The starting design is a 70-residue minibinder that lays two helices against a bacterial CoA-binding domain-containing protein.

Target sequence: MNVSDSEIKSLLQSYKSITVYGLSHDPSKPSHYVPVFIREKGWNVLGTYPKEHNVGSFPIFKNLNEIPKEDRKFIDVFRSSDKIPEVVDEIIALGGTEVLWLQLGISHPEAEKKAEDAGIKVVSNRCLIIEYNRFF

Starting binder: NLQEQVDKFEELLRQMQAVAAKHRERRRQAGGRQSEDPEADARYVRLQLEELRRLIRLYRRLIREEEAAQ

Co-folded model of the target and the binder:
Amino acid sequence: MNVSDSEIKSLLQSYKSITVYGLSHDPSKPSHYVPVFIREKGWNVLGTYPKEHNVGSFPIFKNLNEIPKEDRKFIDVFRSSDKIPEVVDEIIALGGTEVLWLQLGISHPEAEKKAEDAGIKVVSNRCLIIEYNRFF
Amino acid sequence: NLQEQVDKFEELLRQMQAVAAKHRERRRQAGGRQSEDPEADARYVRLQLEELRRLIRLYRRLIREEEAAQ
């Protein structure tokens, strides 16, 4: 079940640190320019990427477990929908995540339900840039 | 105010259209030899453009309704 507009606005006001799962070094990709936008709004932005990455723009780690729990309470995901079950399983196993945000075009009802059952607030099929501009 | 929101969305739309153009150019130059799914990236950009257009229409409607109530 998707969160309401008032809940989305509240989430965007409640956190100042975000971990971007699948953060890209390629500025033409949404998985790069969305993190850049959020950082420009004053957020502390970290990322994960499964392969070696240039580190210049963002703190990027190969594994989510390398990020302290306080910096991965809010996870923004740029992975195809068929990969979301694996991401959810990883997040639940590590613990400490409060918000799971699946970007526009990304949803997986079964995995979202599993995350919700574990106490994680799920926003799916939404672009952070667009939602931020809606409310601020 | 509502007009400021429309102005912000229109500027964002222009920026996303430029990103879409870069995406098309990079796919042309790469010859389709990417290990990732470049069409998923393009689909995401198209969805962003569609949503921005929807929001612009919504906010313009709200402006008209506000003016009619005066």

On the binder's first helix, Lys8 hydrogen-bonds to the backbone of target Phe136, Phe9 rests on target Asn133 and Arg134, and Leu12 meets target Ile129. Binder Met16 and Val19 cover target Tyr33, and binder Arg26 pairs with target Asp26. On the second helix, Asp41 pairs with target Lys29, Tyr44 and Gln48 gather around target Leu104, and Glu51 and Leu52 lean on target Ile130.

Every structure and binding outcome here comes from computation, with nothing measured. Each step mutates the running best, initially this design.

## Step 1: K8I+E51L

How does predicted binding shift, if at all, with K8I+E51L?

Result: It shifts downward. Leucine removes a negative charge near target Glu131, but isoleucine cannot make binder Lys8's hydrogen bond. That loss may outweigh the relief, though no reliable pose emerges to show it.

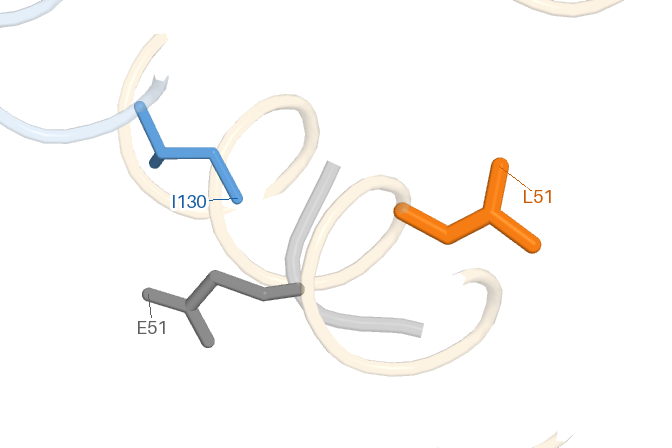
E51L overlaid on the earlier pose near target Ile130, with the old side chain gray, the new orange and target residues blue. Only one of the repeated predictions is pictured each time, with dashes for its possible hydrogen bonds; some don't hold up in repeat predictions, and the text doesn't count them.

## Step 2: K8L+L12I

How does K8L+L12I affect the computed favourability of binding?

Result: It goes down. The variant cannot be placed with confidence. Losing the bond to target Phe136 or changing the branching against target Ile129 could each contribute.

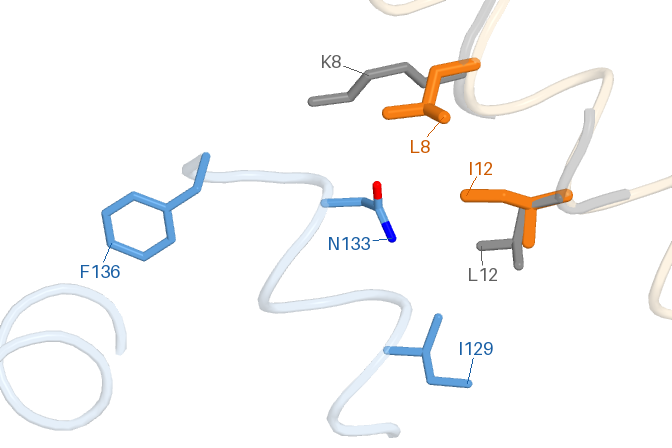
K8L+L12I overlaid on the earlier pose, with target Ile129, Asn133 and Phe136.

## Step 3: Q48L

What is the predicted verdict on Q48L: tighter, looser or the same?

Result: Looser. Binder Gln48 hydrogen-bonds to target Tyr33 while lying against target Leu104, Cys127 and Ile130. Shorter, branched leucine may fit this space poorly, although its pose is uncertain.

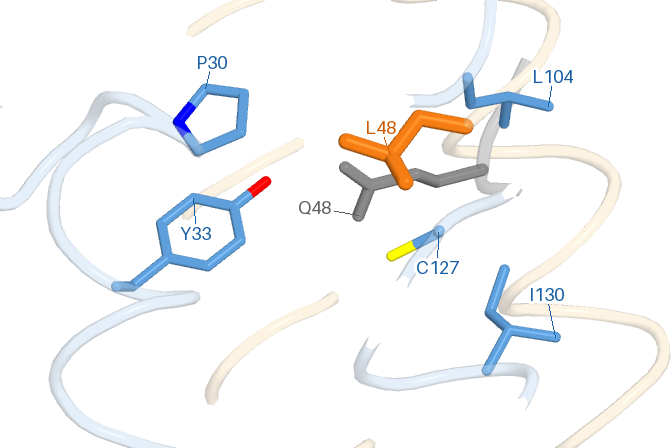
Q48L among target Tyr33, Leu104, Cys127 and Ile130.

## Step 4: F9G

Is F9G expected to be beneficial, detrimental or neutral?

Result: Detrimental. Glycine removes the ring that covers target Asn133 and Arg134, and its flexibility may also weaken the helix. No dependable pose separates these explanations.

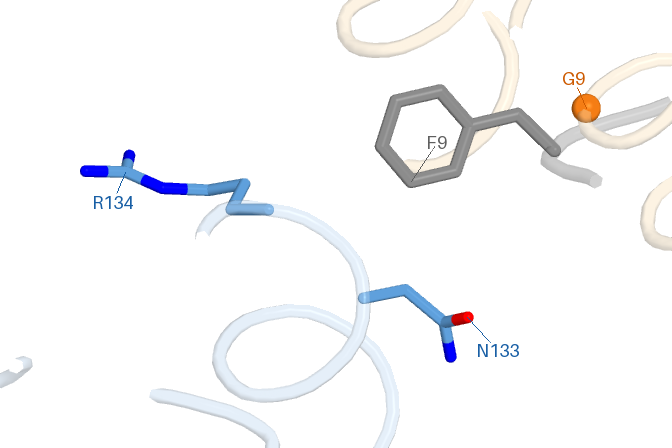
F9G overlaid on the earlier pose beside target Asn133 and Arg134.

## Step 5: F9L+L12A

Which way, if either, does F9L+L12A move modelled binding?

Result: Downward. Both side chains shrink, plausibly leaving less surface against target Ile129, Asn133 and Arg134, but the binder's placement is unresolved.

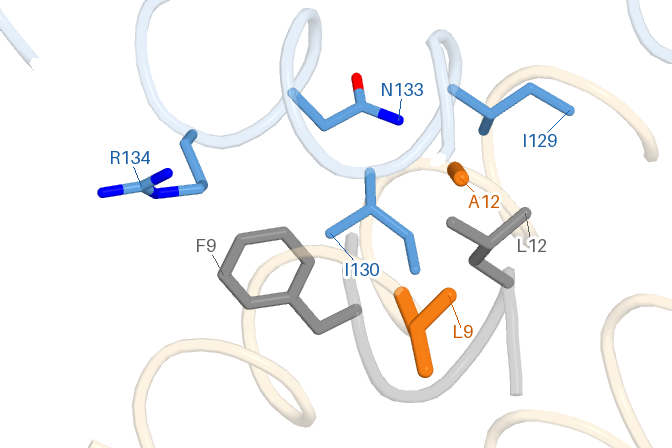
F9L+L12A with target Ile129, Ile130, Asn133 and Arg134.

## Step 6: Y59Q

What does Y59Q do to the predicted favourability of binding?

Result: It is essentially unaffected. Binder Tyr59 only grazes target Arg134, and glutamine finds no lasting partner. Contacts rearrange elsewhere without net benefit, so the starting design remains the running best.

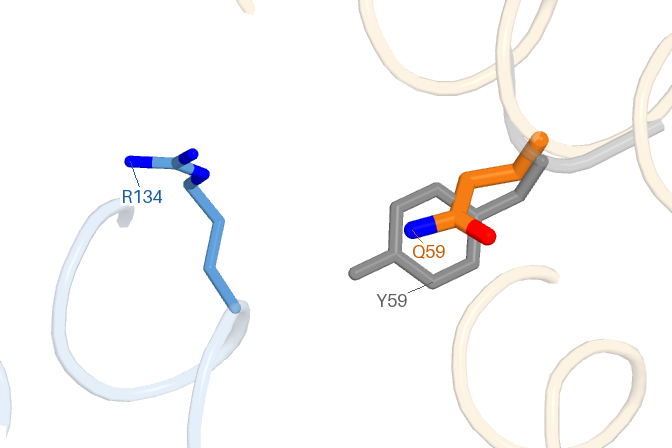
Y59Q beside target Arg134.

## Step 7: Q5K

Does Q5K make computed binding tighter, looser or the same?

Result: Much tighter. Binder Gln5 merely brushes target Asn133 and Arg134, whereas lysine hydrogen-bonds to the Arg134 backbone. Its reach and positive charge probably suit the exposed carbonyls at the end of this target helix. Binder Lys8 also settles against target Asn133. Q5K is carried forward.

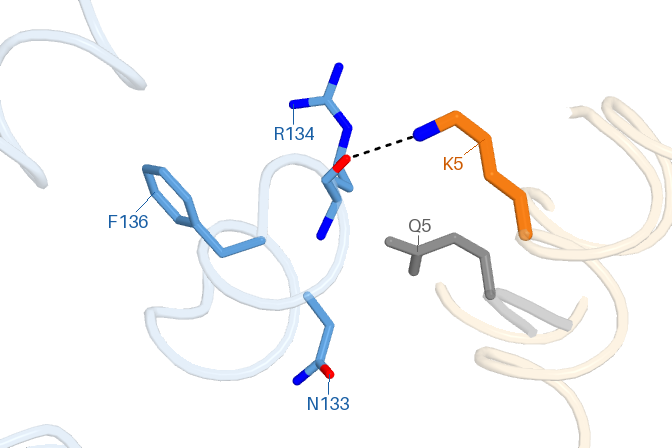
Q5K with target Asn133, Arg134 and Phe136.

## Step 8: E39G

Which label fits the prediction for E39G: beneficial, detrimental or neutral?

Result: Roughly neutral. Binder Glu39 has no stable target contact to lose, and glycine only skims target Ser80. The mutation is not kept.

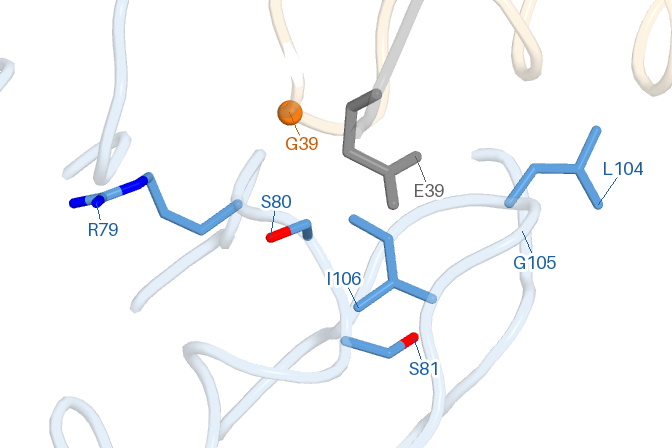
E39G near target Arg79, Ser80, Ser81 and Gly105.

## Step 9: K22V+Q29A

Does predicted binding shift with K22V+Q29A?

Result: It shifts upward. Neither original residue holds on to the target. Valine now lightly touches target Ser28, while alanine stays clear, so the contacts do not explain the gain. Both mutations join the running best.

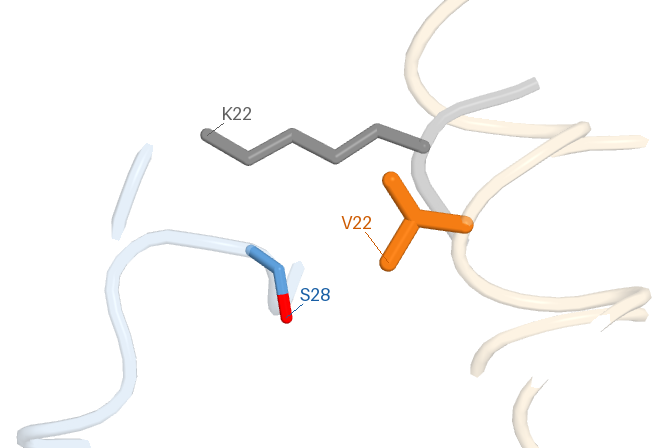
K22V beside target Ser28.

## Step 10: K8H+E51N

How does the modelled favourability of binding respond to K8H+E51N?

Result: It goes down sharply. No trustworthy pose remains. Histidine may fall short of target Asn133 and Phe136, which binder Lys8 reaches, and asparagine may lose binder Glu51's packing against target Ile130.

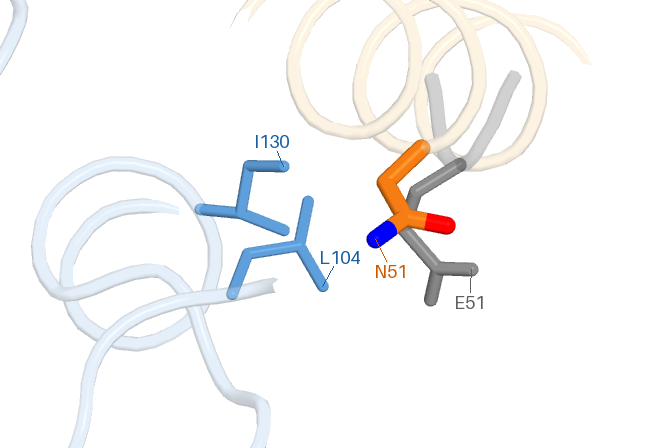
E51N with target Leu104 and Ile130.

## Step 11: Q48M

Tighter, looser or the same: what is expected of Q48M?

Result: About the same. Methionine gives up the hydrogen bond to target Tyr33, keeps target Leu104 and Cys127, and adds target Ile130. Set beside Q48L, this suggests that a flexible, unbranched chain can trade the bond for packing. The running best retains Gln48.

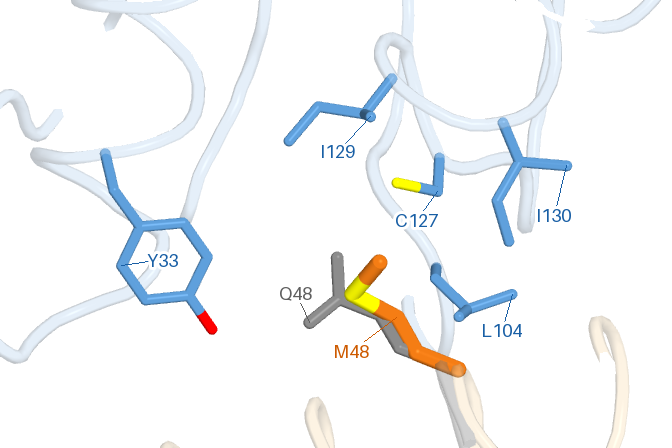
Q48M among target Tyr33, Leu104, Cys127 and Ile130.

## Step 12: K5R+V22T

Is K5R+V22T beneficial, detrimental or neutral for predicted binding?

Result: Detrimental. Arginine preserves the bond to the backbone of target Arg134, but threonine loses the light touch on target Ser28. Binder Lys8 also stops packing against target Asn133, and binder Val19 against target Tyr33. Either mutation could be responsible.

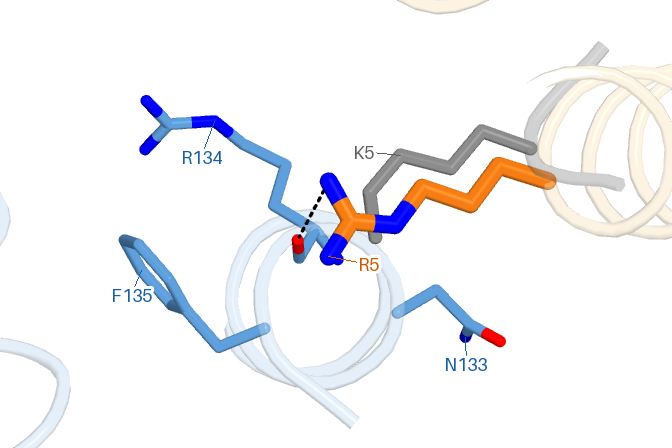
K5R with target Asn133, Arg134 and Phe135.

## Step 13: E36D+D41E

How, if at all, does computed binding move with E36D+D41E?

Result: It moves downward. Binder Asp36 gains a faint contact with target Tyr49. Binder Glu41 forms a salt bridge with target Lys29 but leaves target Pro30. The longer acid may fit less well, though its effect is not isolated.

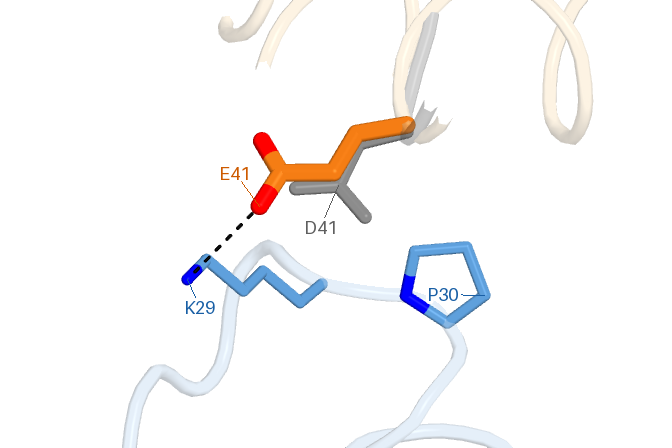
D41E beside target Lys29 and Pro30.

## Step 14: D37E+P38D

How is the predicted favourability of binding affected by D37E+P38D?

Result: It goes up. Binder Asp37 scarcely reaches target Lys29, whereas the longer Glu37 forms a salt bridge with it, with binder Asp38 close by. Negative charge around this lysine plausibly helps, as may a new bond from binder Lys5 to the backbone of target Asn133. The pair is carried forward.

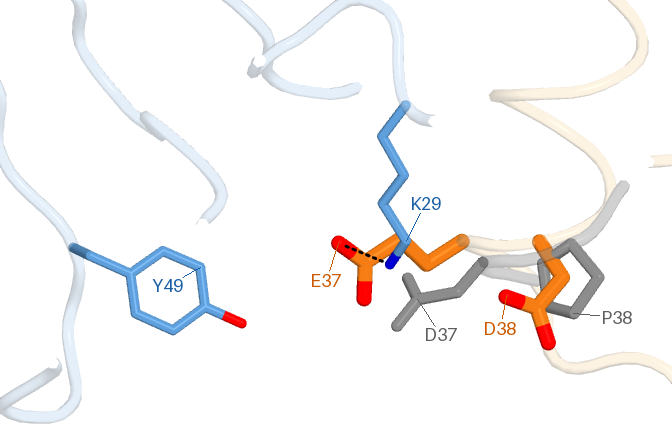
D37E+P38D with target Lys29 and Tyr49.

## Step 15: Y44W+Q48Y

Is modelled binding tighter, looser or the same with Y44W+Q48Y?

Result: Looser. Tryptophan picks up target Tyr33 and Val34 but abandons target Phe78 and the hydrogen bond to target Gln103. Binder Tyr48 lacks glutamine's bond to target Tyr33, and binder Arg26 loses its salt bridge. The added bulk may be nudging the binder out of place.

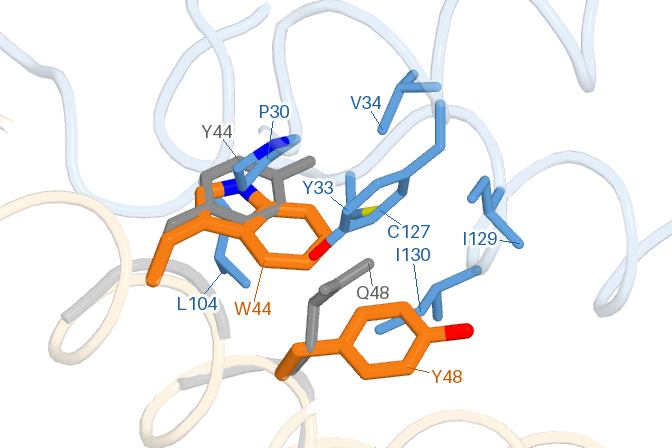
Y44W+Q48Y among target Pro30, Tyr33, Val34, Leu104, Cys127 and Ile130.

## Step 16: Y44H+Q48K

Beneficial, detrimental or neutral: what is predicted for Y44H+Q48K?

Result: Strongly detrimental. The smaller histidine may underfill the space between target Pro30, Phe78 and Leu104, while lysine brings charge toward a largely nonpolar patch. Without a credible pose, both ideas are tentative.

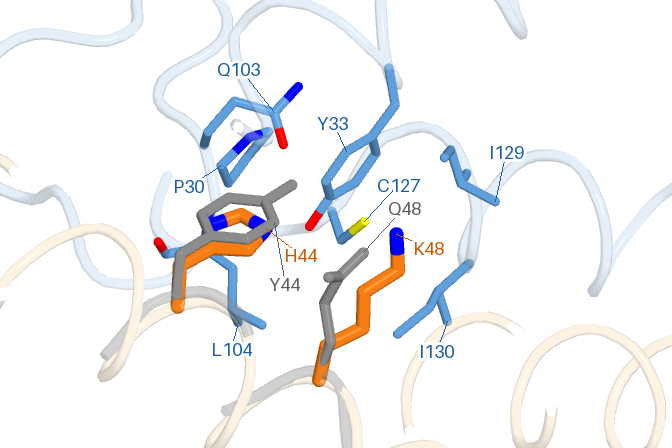
Y44H+Q48K with target Pro30, Tyr33, Gln103, Leu104 and Cys127.

## Step 17: R26E+D41E

What shift in binding, if any, is expected from R26E+D41E?

Result: A large shift downward. Binder Glu26 still hydrogen-bonds to target Ser28, but it faces target Asp26 with a like charge where arginine makes a salt bridge. Binder Glu41 gains hydrogen bonding to target Ser31. Repulsion is a likely cost, although D41E also appears in the unfavourable step 13.

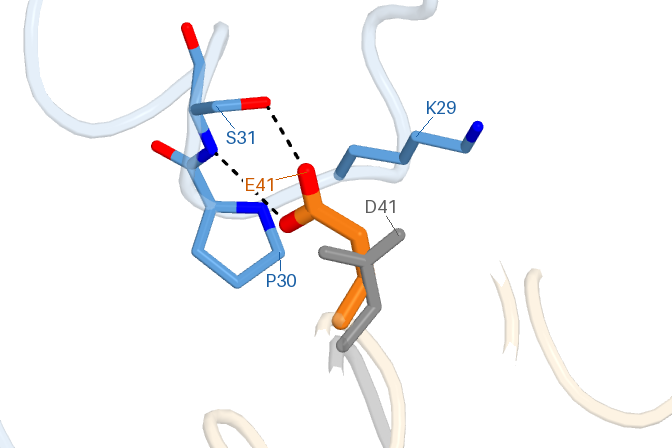
D41E with target Lys29, Pro30 and Ser31.

## Step 18: F9H+E51L

What happens to the computed favourability of binding with F9H+E51L?

Result: It goes down. Histidine keeps target Asn133 but loses target Arg134, as does binder Leu55. Binder Leu51 touches target Ile130 just as glutamate does. This points toward position 9 without clearing E51L.

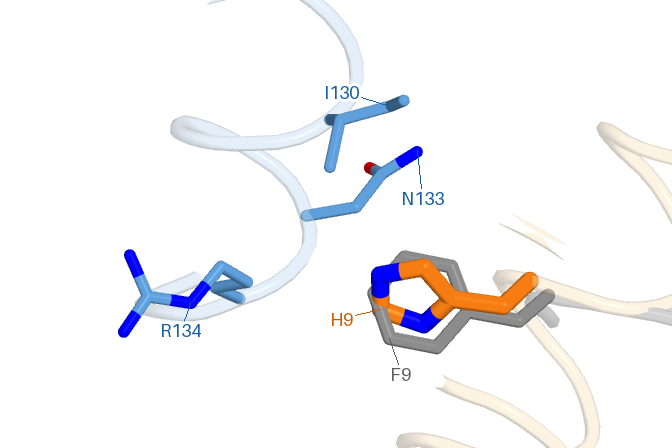
F9H with target Ile130, Asn133 and Arg134.

## Step 19: Y59I

Does Y59I leave predicted binding tighter, looser or the same?

Result: Much the same. Isoleucine drops a marginal contact with target Arg134, suggesting, as Y59Q does, that this position contributes little. The mutation is not kept.

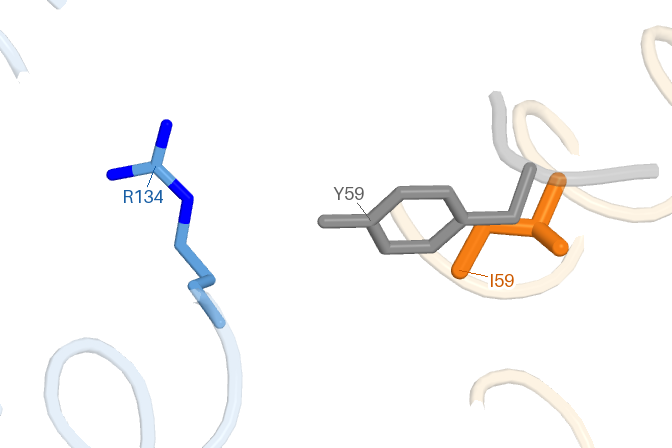
Y59I beside target Arg134.

## What the target wants

The overall best design carries Q5K+K22V+Q29A+D37E+P38D. It is predicted to bind far better than the start, with a confidently modelled interface.

Final binder: NLQEKVDKFEELLRQMQAVAAVHRERRRAAGGRQSEEDEADARYVRLQLEELRRLIRLYRRLIREEEAAQ

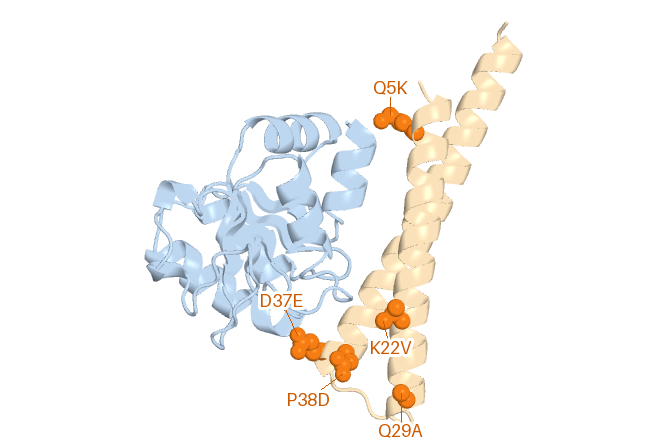
The final complex, with the target pale blue, the binder pale orange and side chains that differ from the start as orange spheres.

On the binder's first helix, the predictions favour lysines at positions 5 and 8 that reach the target's C-terminal backbone, with Lys5 the clearest individual gain. Beside them, they favour a phenyl ring at 9 over target Asn133 and Arg134, and leucine at 12 against target Ile129.

In the centre, they favour tyrosine at binder position 44, which combines packing with a hydrogen bond to target Gln103. Position 48 does best with an uncharged, unbranched glutamine or methionine. Along the nearby target loop, they favour complementary charges: binder Arg26 opposite target Asp26, and binder Glu37 and Asp41 around target Lys29.

The predictions argue against removing the ring at binder position 9, replacing Lys8, putting leucine at 48, adding bulk or charge to the 44 and 48 pair, or facing target Asp26 with an acid. Many of these lessons rest on paired mutations, so individual contributions remain uncertain. Binder positions 39 and 59 appear to tolerate change.